# Shaping a minibinder against initiation factor IF-3

The target was translation initiation factor IF-3 from Chloroflexota, or possibly one domain of it, a protein that helps bacterial ribosomes begin protein synthesis. The site was one face of a helix and the strands beside it, where nonpolar side chains lie among charged ones.

Target sequence: MAVGQRIPHIARDYRINRQIRVPEVRIIEEDGSGVVLDFQAALEMAEEQGLDLVEVAPNQTPPVCKLLDYGRFKFVQQKRERDAKKGQARNELREVRLSMKIGEHDFLSKIKRARDLLAGGAKVKVTVRFRGREIAHPELAIKLLRQAAEALADGAKLERKPMMEARSLSIILAPDEVAVAASARASAPSEGN

Starting minibinder, 63 residues: MSEREREIRAALAELGMTMEELENLSPNALEIFEAQVEWMVQQGASEGYRILLERIRRIMRER

Backbone model:
């Protein structure tokens, strides 16, 4: 049962400085060596160096601490978390749905949504759903998908050609780094300034 | 203008496209258009669509 399992820093925040409530701590140096100090000596040591005393392993005996700049440490951790989420988004498949009778304003809105998803690293399935007798005219749905692919050409590559699935027709677009780079050069000022 | 070119333009016009538009389609859009024209040929569309499909595939090879 996982109920009693300790989850260190549920809010992903570490205890620092006077938040640490133990009589002794083990200070770990950059080379991996460690020394056990009473809490006040460890805190004073951190203050003398202009650093924070950070409890990195609270469930050890005695708890393990490091002397470091906590603000920088948090910044690096947050950056790693954002980078991991970016990698996860690259493998996601998102869907944008179009109706056969979509108006121009709604079409451009759907294209903007698809562009944002592609820019975030996701693949996008663009789907046209058929209603009623519309399924007798798949050529009209293909035309909409072609228009969508053309509007997204500056950031996407066609991964899957039109495919009929029950009562819908769809394509899959994937982010295309070559196309994104070419578009950025065409629309951005020179970076050599 | 040749008979083949005239037939291509007629098929394009039925699909709401000009020859200039065809030649300027992005690679992604050209692949989708090829699939559209191939479907029309399979449904028994005129010889113009078969000739158009041939032209589309030539453009794709040359890009």
């Amino acid at each position: 049962m996982a109920v009693g399992q300790r989850i260190p820093h549920i809010a992903r925040d570490y205890r620092i400085n006077r938040q640490i409530r133990v009589p002794e701590v083990r200070i770990i140096e950059e080379d991996g060596s460690g020394v056990v100090l009473d809490f006040q000596a460890a805190l004073e040591m951190a203050e003398e160096q202009g650093l924070d005393l950070v409890e990195v392993a609270p469930n050890q005996t005695p708890p393990v601490c490091k002397l470091l700049d906590y603000g920088r440490f948090k910044f690096v951790q947050q950056k790693r978390e954002r980078d991991a989420k970016k990698g996860q988004a690259r493998n996601e498949l998102r869907e944008v749905r179009l109706s056969m009778k979509i108006g121009e304003h709604d079409f451009l809105s759907k294209i903007k949504r698809a562009r944002d998803l592609l820019a975030g690293g996701a693949k996008v399935k663009v789907t046209v759903r058929f209603r009623g007798r519309e399924i007798a005219h798949p050529e009209l749905a293909i035309k909409l998908l072609r228009q969508a692919a053309e509007a997204l050409a500056d950031g996407a590559k066609l991964e899957r050609k039109p495919m009929m699935e029950a009562r819908s027709l769809s394509i899959i677009l994937a982010p295309d780094e070559v196309a994104v780079a070419a578009s950025a050069r065409a629309s951005a000022p020179s970076e050599g300034n | 203008m040749s008979e083949r070119e005239r037939e291509i333009r007629a098929a394009l016009a039925e699909l709401g496209m000009t020859m200039e538009e065809l030649e300027n389609l992005s690679p992604n859009a050209l692949e989708i258009f090829e699939a559209q024209v191939e479907w029309m040929v399979q449904q028994g569309a005129s010889e113009g669509y078969r000739i158009l499909l041939e032209r589309i595939r030539r453009i794709m090879r040359e890009r």

Every structure and binding outcome here came from computation, and none from experiment. Each candidate was compared with its parent, the best design up to that point.

## The start of the binder's third helix

The first candidate combined Asn28→Val and Phe33→Tyr, and the predicted consequence was impaired binding. The binder's Asn28 had hydrogen-bonded to the backbone of target Ala156 and Leu158. Valine added packing against target Ala149 and Ala153, but its side chain cannot form those bonds. Tyr33 lay against target Arg146, as the phenylalanine had. The missing bonds were a plausible cause, though the two substitutions were not separated.

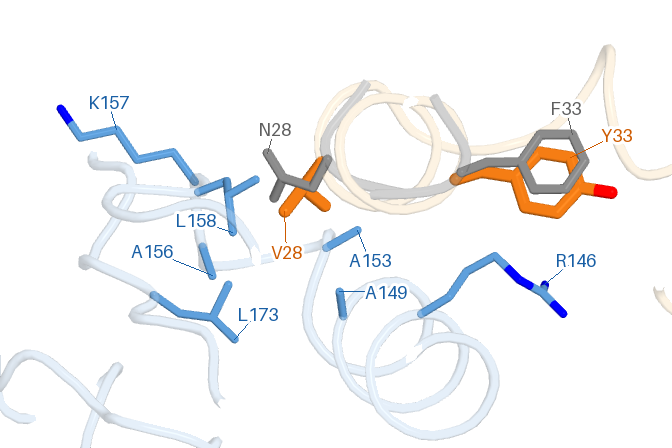
Asn28→Val and Phe33→Tyr near target Arg146, Ala156 and Leu158, with old side chains gray, new ones orange and target residues blue. These views use one predicted model apiece and draw its polar contacts as dashes; some don't hold up in repeat predictions, and the text doesn't count them.

With Ile32→Leu, binding was expected to be poorer. The binder's Ile32 had nestled among target Arg146, Leu158, Pro162 and Ile171, whereas the leucine variant could not be placed on the target with confidence. The two side chains differ only in where they branch, which suggested a spot sensitive to shape.

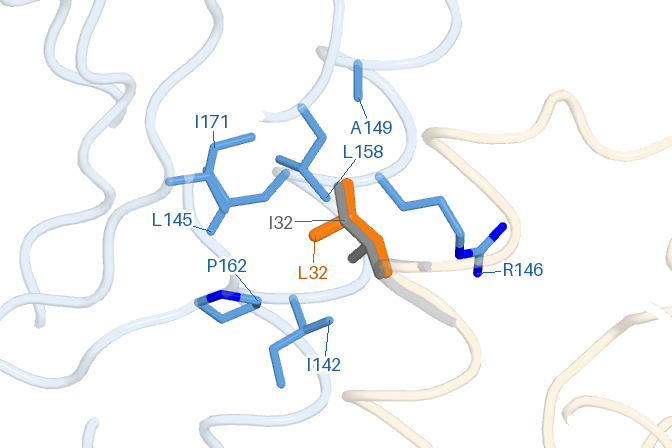
Ile32→Leu among target Arg146, Leu158, Pro162 and Ile171.

The complex bearing Ala29→Asn was likely looser than the parent's. Alanine had rested against target Arg146 and Glu150. Asparagine hydrogen-bonded to Glu150 and to the Arg146 backbone, but the backbone of binder Ser26 lost its own bond to Glu150. The new bonds may not have repaid that loss and the cost of stripping water from an amide.

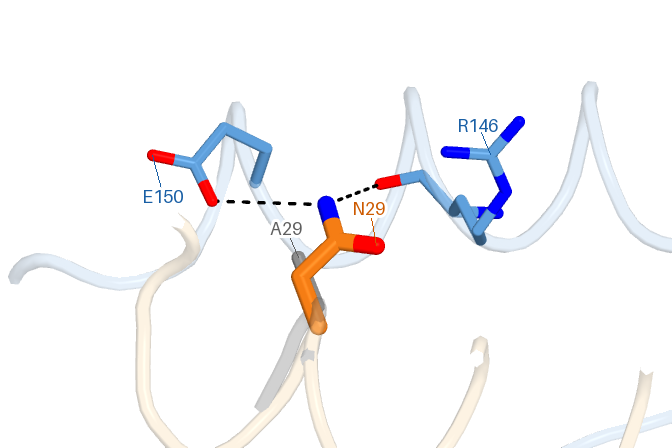
Ala29→Asn beside target Arg146 and Glu150.

The affinity of the Asn28→Phe variant was estimated to be lower than the parent's. The ring spread across target Ala149, Ala153, Lys157, Leu158 and Leu173, at the price of asparagine's hydrogen bonds to the target backbone. Binder Ile32 also lost touch with target Ile171, while binder Ala35 reached Lys161. Extra nonpolar contact apparently could not replace a well-placed amide. The starting design remained the parent.

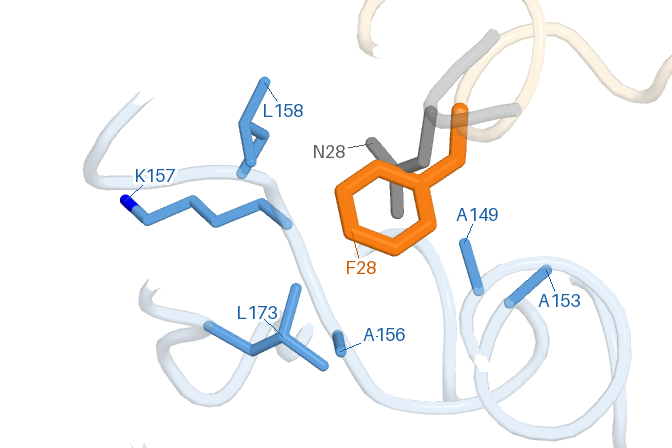
Asn28→Phe near target Ala153, Ala156, Leu158 and Leu173.

## The middle of the interface

After Gln36→Ala, predicted binding improved greatly. Both side chains touched target Ile142, but with alanine the binder settled into a different position. The backbone of its Leu15 hydrogen-bonded to target Arg146, its Met17 met the same arginine, and its Leu25 met Glu150. In exchange, binder Ser26 gave up its bonds to Glu150, and Asn28 its bond to the Leu158 backbone. Removing a polar group from beside a nonpolar residue probably allowed a better seating. This candidate became the parent.

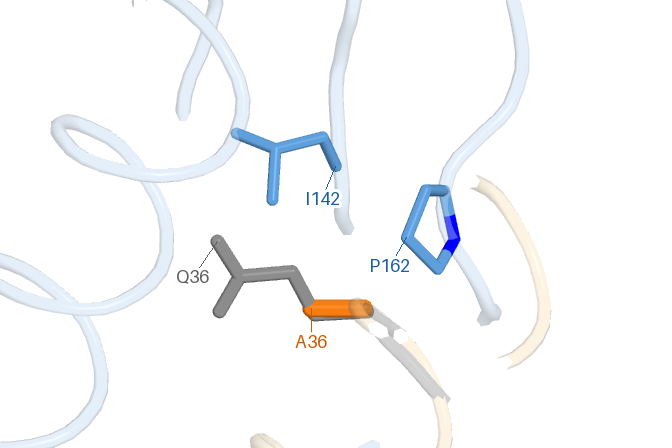
Gln36→Ala near target Ile142 and Pro162, with the old binder laid onto the new pose.

The next candidate paired Ala36→Gln with Tyr49→Met, and the modelled effect was a large impairment. Glutamine touched target Ile142 and hydrogen-bonded to Arg146, but the binder shifted, recovering the old bonds of its Ser26 and Asn28 and losing the new contacts of its Leu15 and Leu25. Tyr49 had only grazed target Glu139, and methionine made no lasting contact. Since this largely undid the previous step, glutamine was the likelier cause.

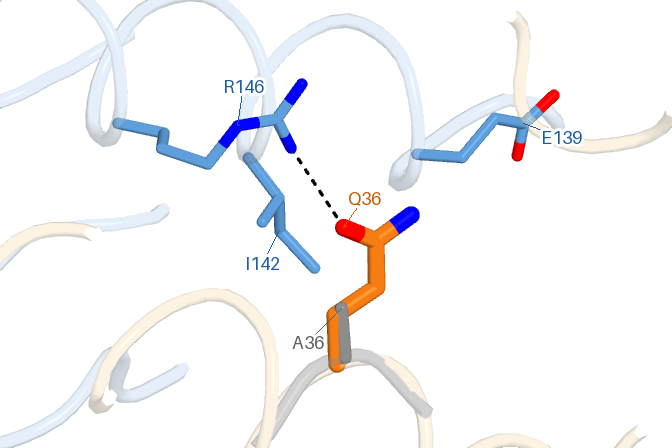
Ala36→Gln near target Glu139, Ile142 and Arg146, with the old binder laid onto the new pose.

## Polar residues around the rim

With Glu14→Asp and Glu38→Ala together, binding was likely to be far poorer. The binder's Glu14 had brushed target Glu139 and Lys143, while its Glu38 formed a salt bridge with Lys161. The variant had no reliable bound arrangement. Alanine cannot pair with a lysine, which offered one explanation, although the shorter acid at position 14 might also have contributed.

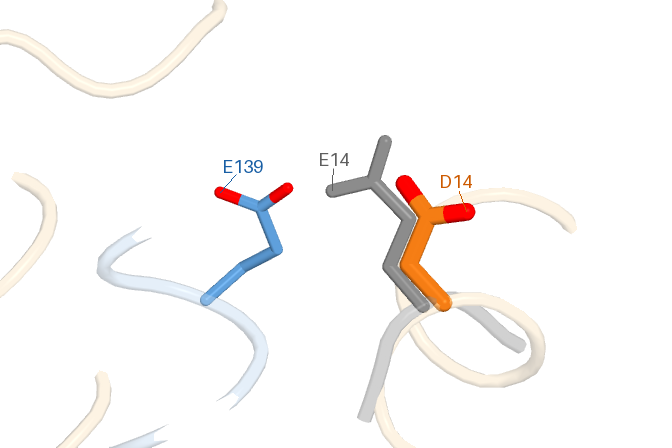
Glu14→Asp near target Glu139, with the variant laid onto the earlier design's pose.

The complex carrying Asn28→Trp was predicted to be much looser than the parent's. In this parent, the binder's Asn28 hydrogen-bonded to the backbone of target Ala153 and Ala156 and to Asp176. With tryptophan, the modelling found no convincing placement. A large, rigid ring presumably could not reproduce the bonding of a compact amide.

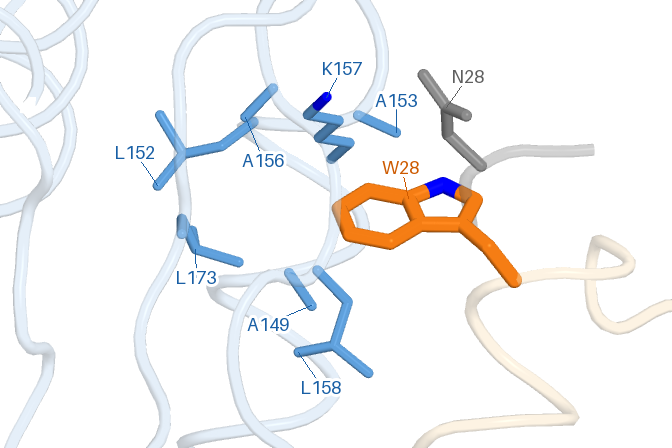
Asn28→Trp among target Ala153, Ala156, Lys157 and Leu173.

For Glu38→Asn, affinity was estimated to be far below the parent's. Glutamate had reached target Lys161, but asparagine is shorter and uncharged, and the binder's position became uncertain. This lone substitution strengthened the case that the salt bridge helped hold the complex in place.

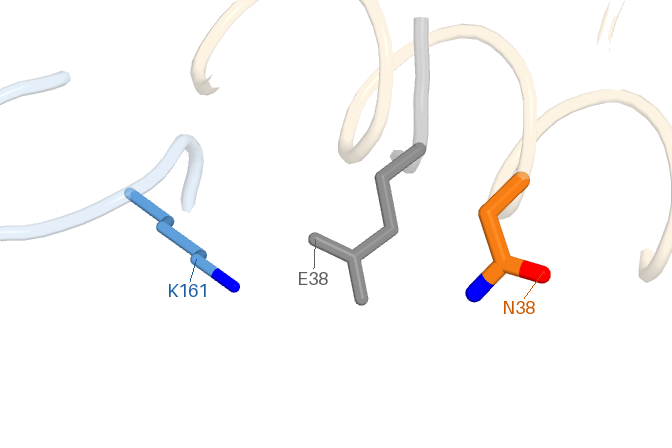
Glu38→Asn beside target Lys161.

Following Glu31→Arg and Ile51→Phe, computed binding improved. Position 31 only skimmed target Leu158, before and after, and position 51, in the binder's fourth helix, had no consistent contact with the target either way. Target Glu150 simply exchanged binder Leu25 for Ile32 as a neighbor. The contacts did not explain the gain, and neither substitution could be credited alone. Both were carried forward in the new parent.

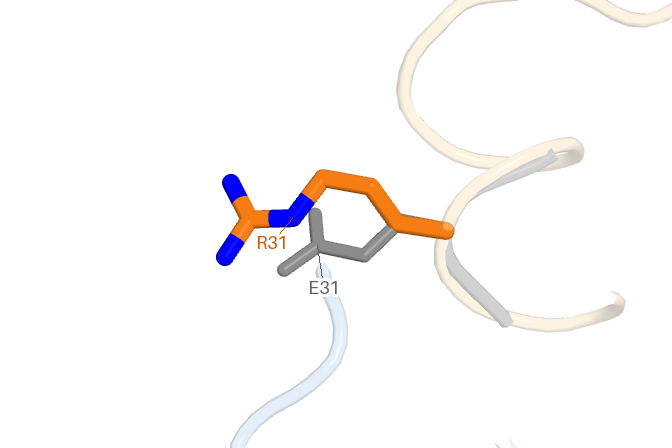
Glu31→Arg, with no target residue close enough to be drawn.

## Along the target's helix

Another candidate joined Asn28→Phe to Ala36→Ser, and the predicted result was a severe impairment. Phenylalanine again traded hydrogen bonds for packing, here against target Ala149, Ala153 and the stretch from Ala156 to Leu158. Serine still touched target Ile142, but brought a hydroxyl to a nonpolar spot. The binder moved, and the backbones of its Leu15 and Gly16 let go of target Arg146. Phe28 had already fared poorly in an earlier parent, so serine's share remained unclear.

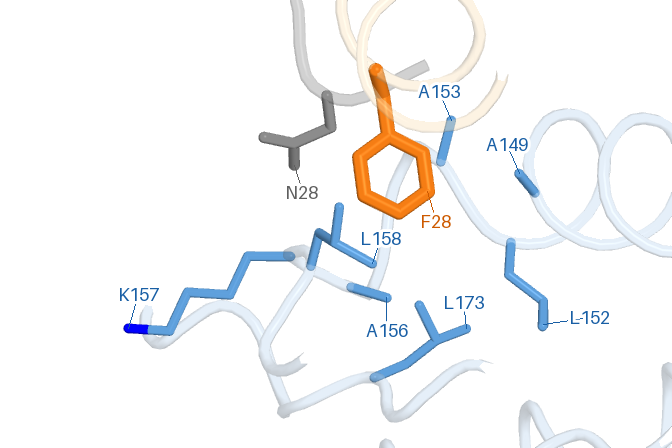
Asn28→Phe near target Ala149, Ala153, Ala156 and Leu158.

With Leu15→Glu, binding was expected to be comparable to the parent's. Leucine, in the binder's first helix, had leaned on target Lys143 and hydrogen-bonded to Arg146 through its backbone. Glutamate kept that bond and added a salt bridge to the arginine, but lost the packing, and binder Gly16 lost its bond to Arg146. Gains and losses seemed to cancel, and the parent kept Leu15.

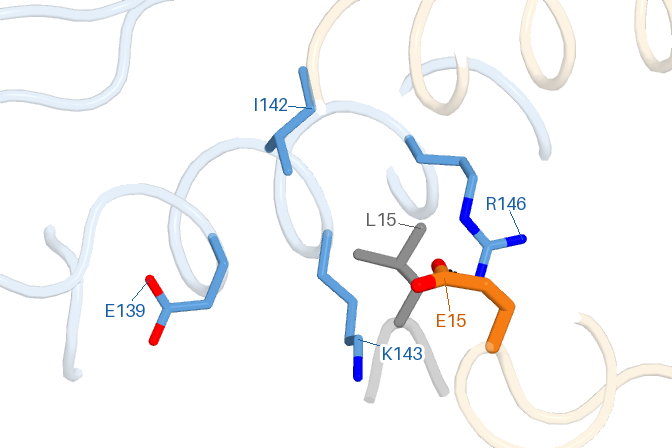
Leu15→Glu among target Glu139, Ile142, Lys143 and Arg146.

The complex containing Ile32→Lys was likely far looser than the parent's. The binder's isoleucine now sat against target Ala149 and Glu150, and with lysine no dependable pose emerged. Even with an acid nearby, a long, charged side chain was probably a poor match for this largely nonpolar area.

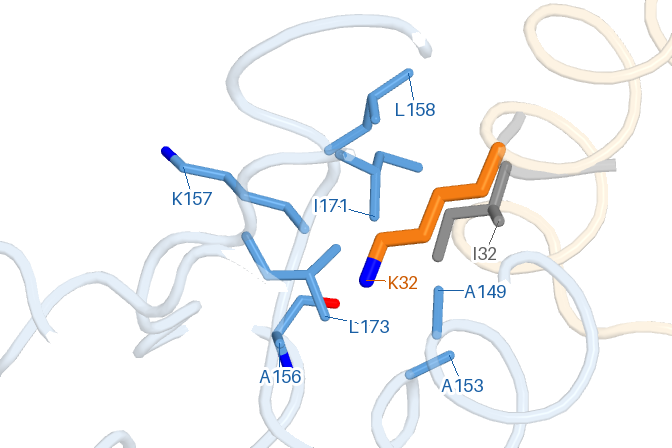
Ile32→Lys near target Ala149, Leu158 and Leu173, with the variant laid onto the earlier design's pose.

The Ile32→Val variant's estimated affinity was much lower than the parent's. Valine keeps isoleucine's branch point and is just one carbon smaller, yet the fit against target Ala149 and Glu150 gave way to an uncertain placement. Together with leucine and lysine, this suggested that the position needed isoleucine's particular size and shape.

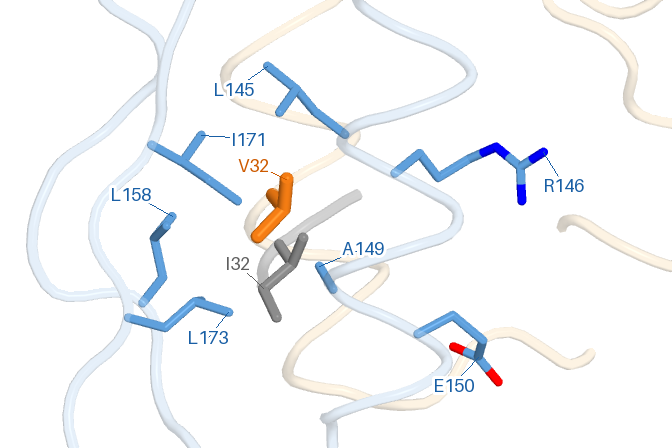
Ile32→Val among target Ala149, Glu150, Leu158 and Ile171.

After Met17→Gln and Arg31→Ala, predicted binding deteriorated sharply. The binder's Met17, in a loop, had lightly touched target Arg146 and Glu150, and its Arg31 had only grazed Leu158. The variant could not be docked with confidence. Such faint contacts did not account for so large a loss, and either substitution might have been responsible.

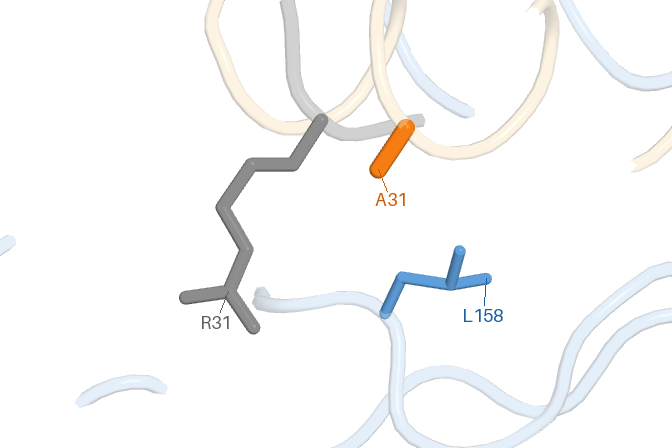
Arg31→Ala beside target Leu158.

The binder was then changed by Ala36→Leu, which was predicted to enhance binding. Alanine had touched only target Ile142, whereas leucine also reached Leu145, Pro162 and Arg146. Nearby, binder Leu15 moved from target Lys143 to Glu139 and Ile142, and binder Leu25 replaced Ile32 against Glu150. Glutamine's drawback was therefore probably polarity more than bulk, since a sizable nonpolar side chain fitted well. Leu36 was kept.

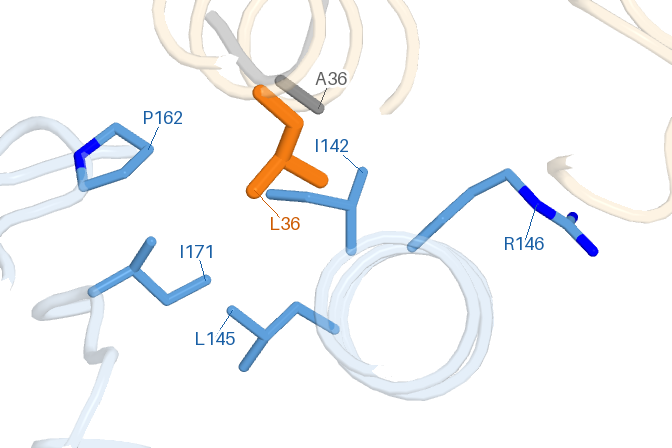
Ala36→Leu among target Ile142, Leu145, Arg146 and Pro162.

## The whole interface

That candidate was the best overall. It differed from the start by Glu31→Arg, Gln36→Leu and Ile51→Phe, and was predicted to bind far better, with a confidently modelled interface.

Final sequence: MSEREREIRAALAELGMTMEELENLSPNALRIFEALVEWMVQQGASEGYRFLLERIRRIMRER

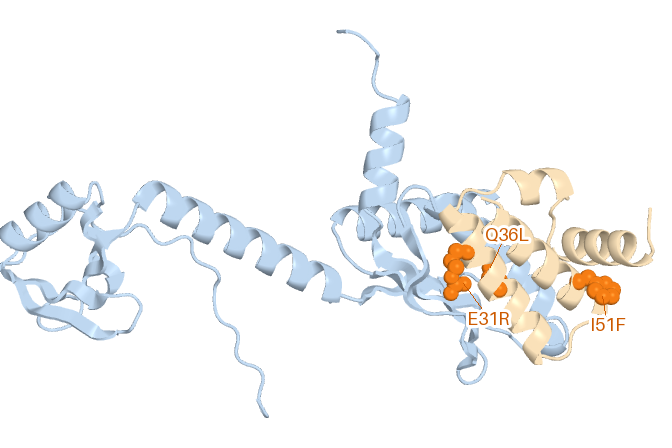
The final complex, with the target pale blue, the binder pale orange and side chains that differ from the start shown as orange spheres.

The predictions favored a nonpolar center on the binder's third helix. Position 36 did best as leucine, packed against target Ile142, Leu145 and Pro162. Position 32 called for isoleucine, which finally lay against target Ala149, Leu158 and Leu173. Binder Trp39 and Met40 extended this surface over target Pro138 and Ile142, though neither was varied.

Around that center, the models favored specific polar partners: the amide of binder Asn28 for the backbone of target Ala153 and Ala156 and for Asp176, and the acid of binder Glu38 for target Lys161. Target Arg146 was held by the backbones of binder Leu15 and Gly16 and flanked by Met17 and Phe33, with position 15 accepting either leucine or glutamate. Binder Arg31 and Phe51 were supported only as a pair, and Arg31 ended close to the like charge of target Lys161.

The predictions argued against glutamine at binder position 36, aromatic rings at 28, asparagine at 29, even conservative replacements at 32, and removing the charge at 38.